# Replacing side chains on a nanobody against RsbW

The surface that this nanobody covers on the serine/threonine-protein kinase RsbW from Caloranaerobacter is largely helical. Exposed leucine and isoleucine side chains form a hydrophobic patch, bordered by charged residues and a polar loop.

Target sequence: MVEAANQNKGDIIKLTIPAMAEYVSVVRLTSSAIASRIGFDIEEIEDIKVAIAEACTMIIKNGEKQNIDINFEILADILNISVQAKYFVCQERDNKVFDVYDNKSLSILIIESLMDKVECESCDGIVCLKMMKKLRVDV

Starting nanobody: EVQLVESGGGLVQAGGSLRLFCAASGFSVSNYDMAWLRQAPGKRREWVALIRSSGTTYYADSVKDRFTISRDNAKNTVSLQMNSLKPEDTAIYFCARVEDYEPRLWGQGTQVTVSS

Predicted complex (target, then binder):
Amino acid sequence: MVEAANQNKGDIIKLTIPAMAEYVSVVRLTSSAIASRIGFDIEEIEDIKVAIAEACTMIIKNGEKQNIDINFEILADILNISVQAKYFVCQERDNKVFDVYDNKSLSILIIESLMDKVECESCDGIVCLKMMKKLRVDV
Amino acid sequence: EVQLVESGGGLVQAGGSLRLFCAASGFSVSNYDMAWLRQAPGKRREWVALIRSSGTTYYADSVKDRFTISRDNAKNTVSLQMNSLKPEDTAIYFCARVEDYEPRLWGQGTQVTVSS
Repeated sequence: MVEAANQNKGDIIKLTIPAMAEYVSVVRLTSSAIASRIGFDIEEIEDIKVAIAEACTMIIKNGEKQNIDINFEILADILNISVQAKYFVCQERDNKVFDVYDNKSLSILIIESLMDKVECESCDGIVCLKMMKKLRVDV
Repeated sequence: EVQLVESGGGLVQAGGSLRLFCAASGFSVSNYDMAWLRQAPGKRREWVALIRSSGTTYYADSVKDRFTISRDNAKNTVSLQMNSLKPEDTAIYFCARVEDYEPRLWGQGTQVTVSS
């Protein structure tokens, strides 16, 4: 019988990379280490790695010279990941940016297939793609 | 000459099944990510399913567990098995070759109409 883990107070790990393909491996390795410490299995870790790499790739393909800000938030059995960057095709006034991602919605389809929850928010010309995966508690 | 030709569309009752085919010429489907997109009347074109060159598949939430994308490398075709069809699946379906996360090549499409 497995007891539910006590809630974590939200350890936060912040990572900033240049928006260049060669740095995506840093994000994948960091994601793997964090997910492993939480207790995700190998398949779940791979899903997280693919999802966060897809989010970074989506931003890099915009071609803007910028940094990508990634926040990992650990809440007991939940991993929240936010990926933030400038995104010129986003409408800054909308709460959702899906309509402006027609050619990039393939990345969202992939991320939604791998993660439990996916949200995209826009504020002041910055797009924040949030994804969440919850540790499965099986006995 | 590089082409994609979709076929297999038609009229089907809700709850029914249909299988779409995409015949590729001028390139090998095994070397590319391939996808199905659809466009309903008055709506924008949307992604339905993706098969990576590796064989990994992904699906839009609206079609998960009902649709299956598959590839036959010997026939150089991509197919979409559609089960438990709903009226909201009514659309023109396009097969696409995906490059840099964009549908760079697609055909004329095949009409799928699901009657209630």

All structures here are computed, so every effect on binding is a prediction rather than a measurement. Numbering runs sequentially along each chain and follows no antibody scheme.

Initially, the binder's CDR2 loop lies across target L106, I110, S113 and L114, while CDR3 reaches target E54 and K61. Each trial modifies the running best, beginning with the starting nanobody.

## Trial 1: Y59F+D100L

Binder Y59 makes a backbone hydrogen bond to target S113, and D100 in CDR3 grazes target K61. Replacing them with phenylalanine and leucine is predicted to impair binding severely. No reliable pose emerges. Phenylalanine could keep a backbone bond, which casts suspicion on D100L, but neither replacement is isolated.

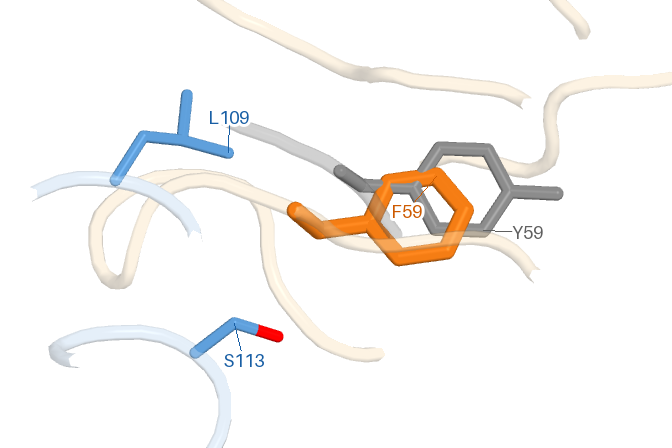
Y59F near target L109 and S113, with the old side chain gray, the new one orange and target residues blue. Here and below, any dashes link polar atoms that lie close in one sampled model; the text follows the consensus of the predictions, so the two can differ.

## Trial 2: Y58L

Leucine replaces Y58, a CDR2 tyrosine resting against target I110, S113 and L114. Predicted affinity decreases sharply, and the binder's placement becomes uncertain. Since leucine is also hydrophobic, the patch probably needs the reach or flat shape of the ring.

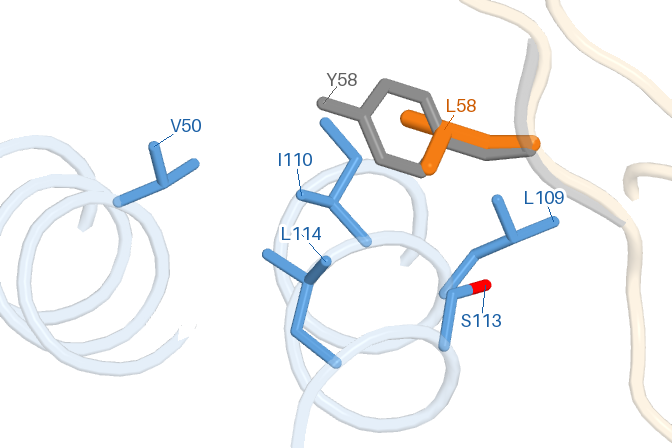
Y58L laid onto the earlier pose, with target V50, L109, I110, S113 and L114.

## Trial 3: Y101G

Binder Y101 in CDR3 hydrogen-bonds to target E54 and lies against E54, T57, K61 and L106. With glycine here, the design comes out far behind in the prediction. It has no dependable pose, plausibly because polar and nonpolar contacts disappear together.

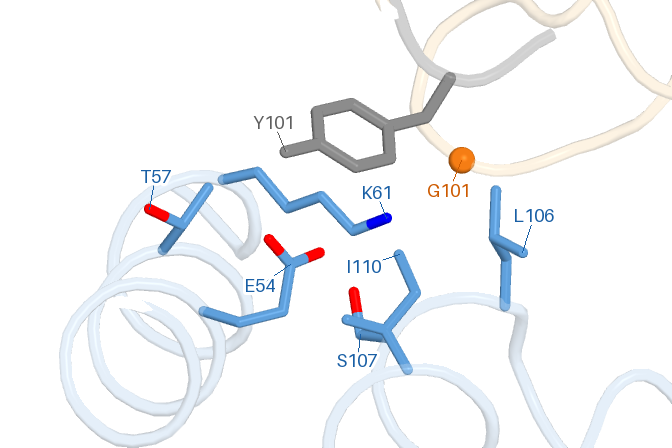
Y101G among target E54, T57, K61 and L106.

## Trial 4: L50P+Y59A

In CDR2, proline replaces L50, which touches target L106 and I110, and alanine replaces Y59, whose backbone bonds to target S113. The pair is predicted to improve binding and becomes the running best.

P50 meets target L106 and L109, A59 only brushes L109 and S113, and binder A60 gains contact with target L109. Smaller side chains may let this segment settle against the helix, though the two contributions cannot be separated.

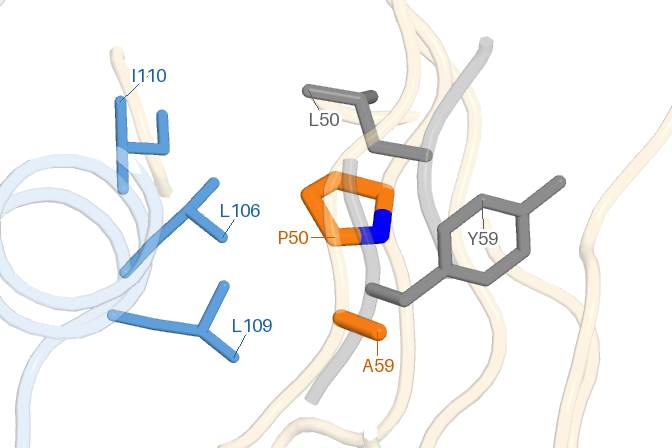
L50P+Y59A beside target L106, L109 and I110.

## Trial 5: R52N+Y58H

Binder R52 in CDR2 forms a salt bridge with target E54, while Y58 covers target I110, S113 and L114. The variant with asparagine and histidine is predicted to bind far more weakly and lacks a convincing pose. The lost charge pair, the smaller and more polar ring, or both could be responsible.

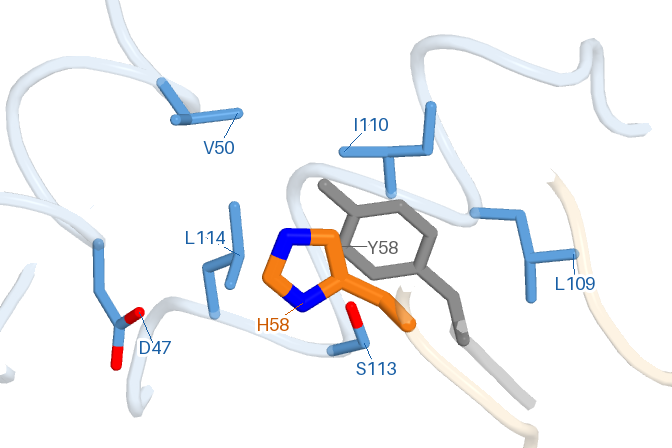
Y58H with target D47, V50, I110, S113 and L114.

## Trial 6: P50I+Y101R

Isoleucine replaces P50, which touches target L106 and L109, and arginine replaces binder Y101, the hydrogen-bond partner of target E54. Predicted affinity decreases.

I50 keeps only the L106 contact. R101 forms a salt bridge with target E54 and a hydrogen bond to S107, but loses the tyrosine's packing. Pairing charges may not repay that loss, although P50I could also contribute.

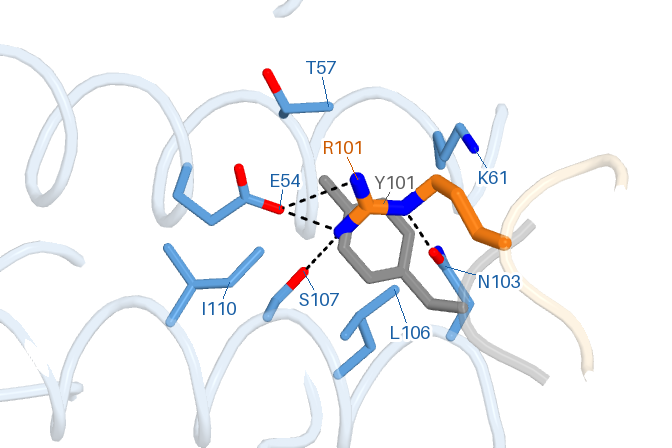
Y101R with target E54, T57, K61, L106 and S107.

## Trial 7: Y58Q

Glutamine takes the place of Y58 against target I110, S113 and L114. This is predicted to impair binding greatly, leaving no trustworthy pose. A flexible, polar amide is probably a poor cover for hydrophobic side chains.

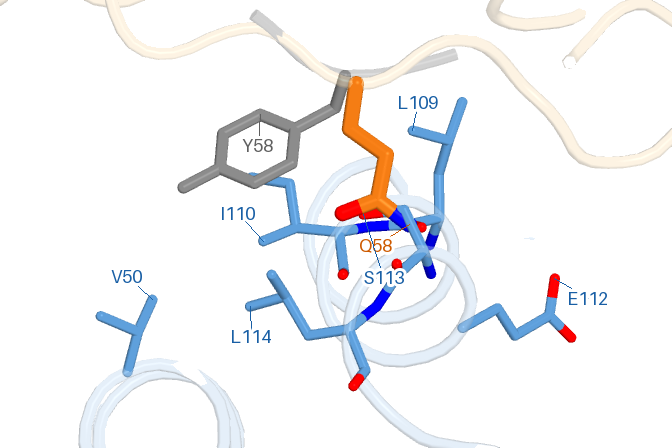
Y58Q superimposed on the earlier pose, near target I110, S113 and L114.

## Trial 8: P50D+D100S

Binder P50 sits against target L106 and L109, and D100 now has a backbone hydrogen bond to target K61. Changed to aspartate and serine, respectively, they leave the design far behind in the prediction. Its contacts are uncertain, but burying a charge beside leucines would likely be costly, whatever serine does.

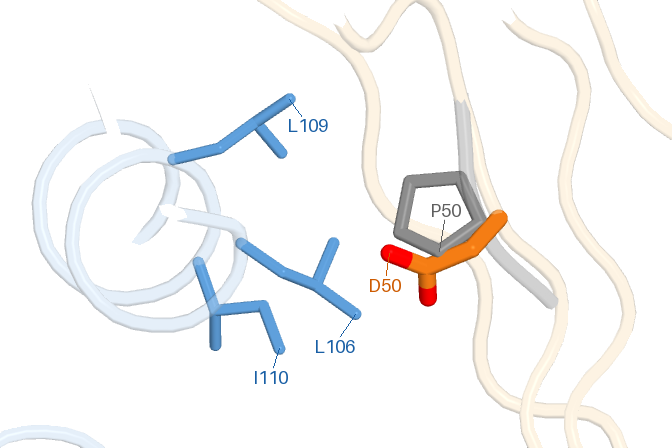
P50D laid onto the earlier pose, beside target L106, L109 and I110.

## Trial 9: P50L+R52Y

P50, next to target L106 and L109, reverts to leucine, while tyrosine replaces R52, the salt-bridge partner of target E54. Predicted affinity decreases steeply, and no clear pose results. The two bulky residues might crowd each other, but either could be harmful alone.

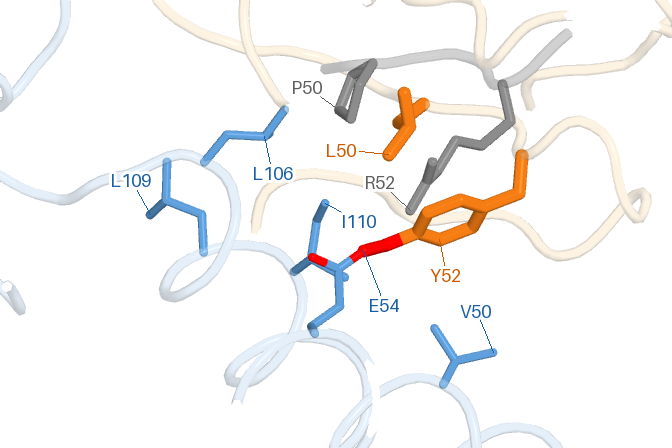
P50L+R52Y with target V50, E54, L106, L109 and I110.

## Trial 10: Y58L+Y101L

Two binder tyrosines become leucine: Y58, on target I110, S113 and L114, and Y101, on target E54, T57, K61 and L106. The variant is predicted to bind much more weakly and cannot be placed reliably. Y58L was damaging alone, so this says little about leucine at 101.

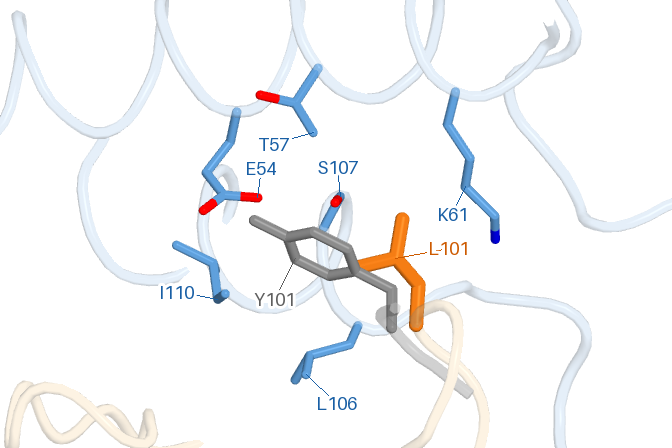
Y101L among target E54, T57, K61 and L106.

## Trial 11: P50L+P103A

Leucine replaces P50 beside target L106 and L109, and alanine replaces P103, a CDR3 residue touching the target's own Y101. In the prediction, the pair comes out far behind, with no settled pose. Proline restricts the backbone, so either replacement may loosen a useful conformation.

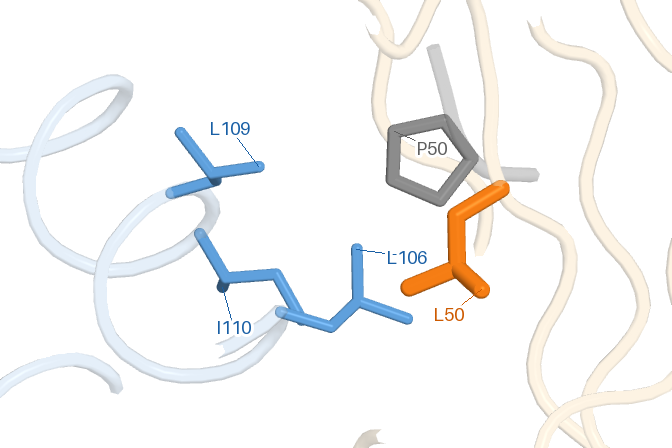
P50L near target L106, L109 and I110.

## Trial 12: Y101G+E102Q

Binder Y101, lying on target E54, T57, K61 and L106, becomes glycine. Its neighbor E102, which skims target N95 and Y101, becomes glutamine. Together they are predicted to impair binding.

The pose shifts. G101 forms a backbone-to-backbone hydrogen bond with target L106, while Q102 touches target E92 and bonds to the N103 backbone. Further contacts appear with target V50, K104 and L106, but binder A60 leaves target L109. The new arrangement apparently does not make up for the old one.

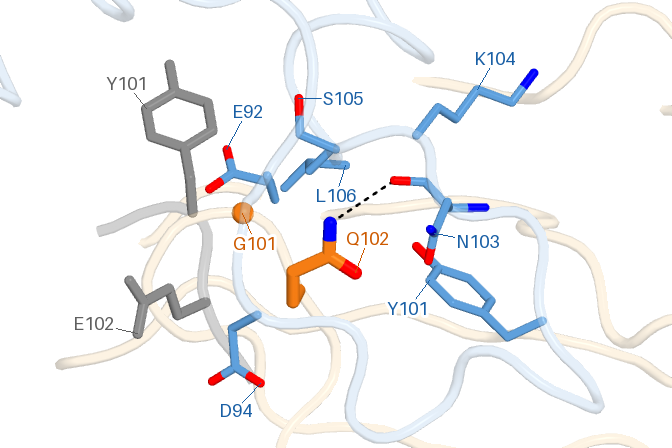
Y101G+E102Q with target E92, Y101, N103, K104 and L106.

## Trial 13: R52F

Phenylalanine replaces R52, which pairs with target E54. Predicted affinity increases, and R52F joins L50P+Y59A in the running best.

F52 rests on target I110. Binder Y101 also gains I110 while leaving target T57 and K61, and keeps its hydrogen bond to E54. In the framework, W47 gains contact with target S105, and R45 loses a backbone bond to target D102. Covering I110 may be worth more than the salt bridge, whose partners must shed water to pair.

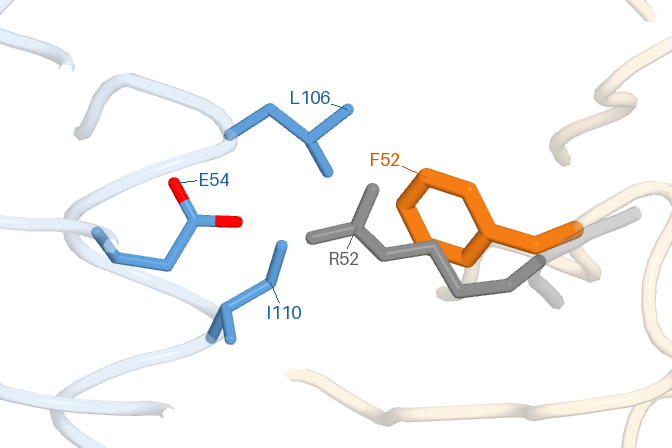
R52F beside target E54, L106 and I110.

## Trial 14: Y58T

Binder Y58, still against target I110, S113 and L114, becomes threonine. The design is predicted to bind far more weakly, and its pose is unresolved. Threonine offers a hydroxyl but is probably too short to span this patch.

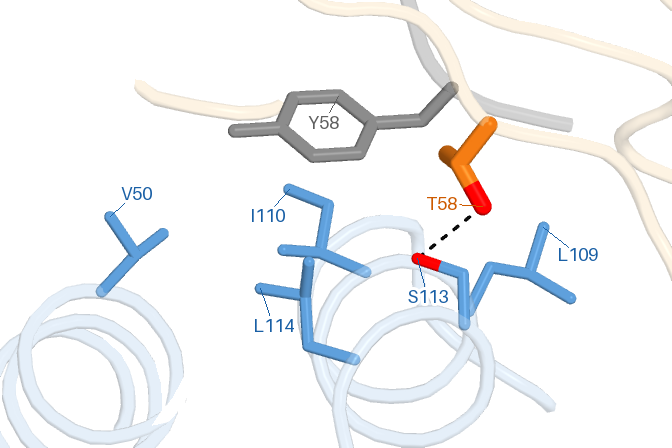
Y58T with target V50, L109, I110, S113 and L114.

## Trial 15: P50I+Y58W

Isoleucine replaces P50, now touching only target L106, and tryptophan replaces Y58 over target I110, S113 and L114. Predicted affinity decreases greatly, with no credible pose. The larger ring may not fit, but the simultaneous loss of proline prevents a verdict on tryptophan.

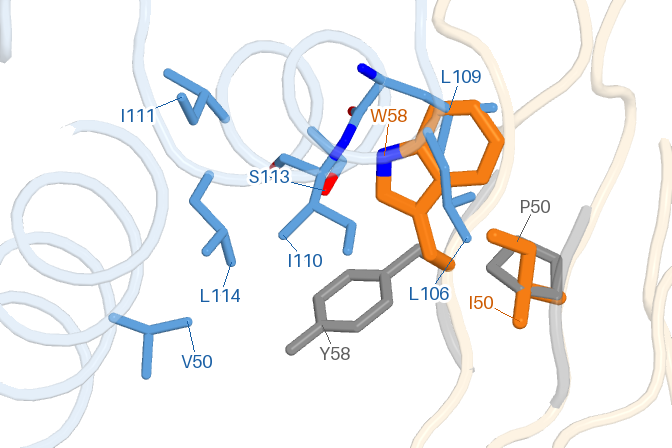
P50I+Y58W overlaid on the earlier pose, with target L106, I110, S113 and L114.

## Trial 16: P50Y+Y101S

Tyrosine replaces P50 beside target L106, and serine replaces binder Y101, which now contacts target E54, L106, S107 and I110. This combination comes out far behind in the prediction. Its placement is doubtful, so crowding at 50 and a gap at 101 remain only possible explanations.

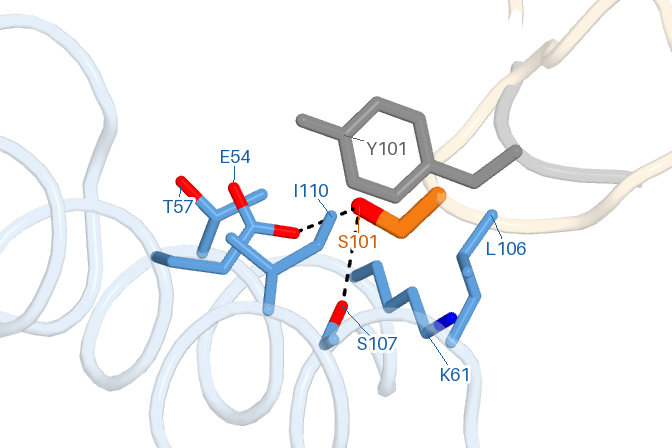
Y101S among target E54, L106, S107 and I110.

## Trial 17: Y101G

With F52 present, glycine again replaces binder Y101, which bonds to target E54 and covers L106, S107 and I110. The replacement is predicted to impair binding severely. G101 makes only glancing contact with target K61 and L106, suggesting that F52 cannot stand in for the tyrosine.

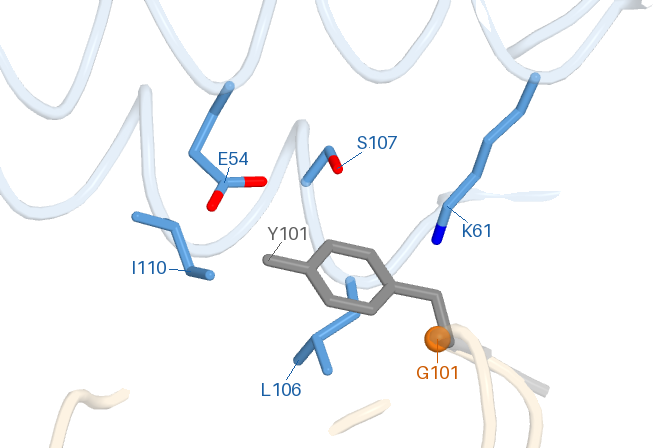
Y101G near target E54, K61, L106, S107 and I110.

## The resulting design

The overall best carries L50P+R52F+Y59A and is predicted to bind much more tightly than the starting nanobody. Confidence in its modeled interface is moderate.

Final sequence: EVQLVESGGGLVQAGGSLRLFCAASGFSVSNYDMAWLRQAPGKRREWVAPIFSSGTTYAADSVKDRFTISRDNAKNTVSLQMNSLKPEDTAIYFCARVEDYEPRLWGQGTQVTVSS

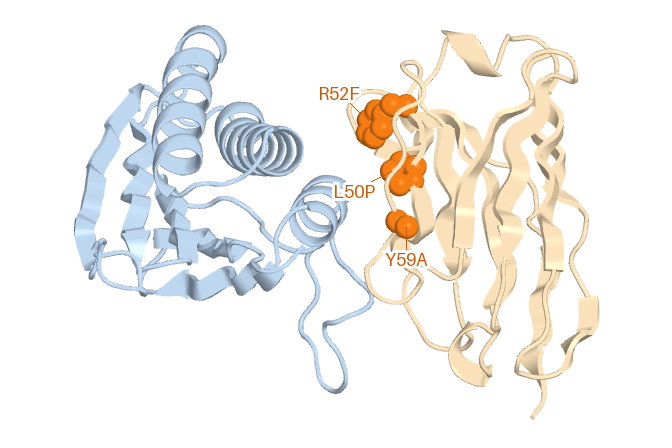
The whole final complex, with the target pale blue, the binder pale orange and the side chains of L50P+R52F+Y59A as orange spheres.

## What this target wants from a binder

The predictions favor aromatic cover for the helix bearing target L106, I110 and L114. Binder F52, Y58 and Y101 converge on target I110, while binder W47, P50 and Y101 surround target L106. Tyrosine suits position 58, probably for its shape, and position 101, where it combines packing with a hydrogen bond to target E54. At 52, phenylalanine is favored over a salt-bridging arginine.

Compact residues, proline at 50 and alanine at 59, are favored as a pair, with binder A60 meeting target L109. Every move away from P50 fares worse, though each comes with another replacement.

The predictions argue against trading either key tyrosine for a smaller or nonaromatic side chain and, less certainly, against bulk or charge at 50. On this surface, they favor keeping well-fitted hydrophobic contacts over adding charge pairs.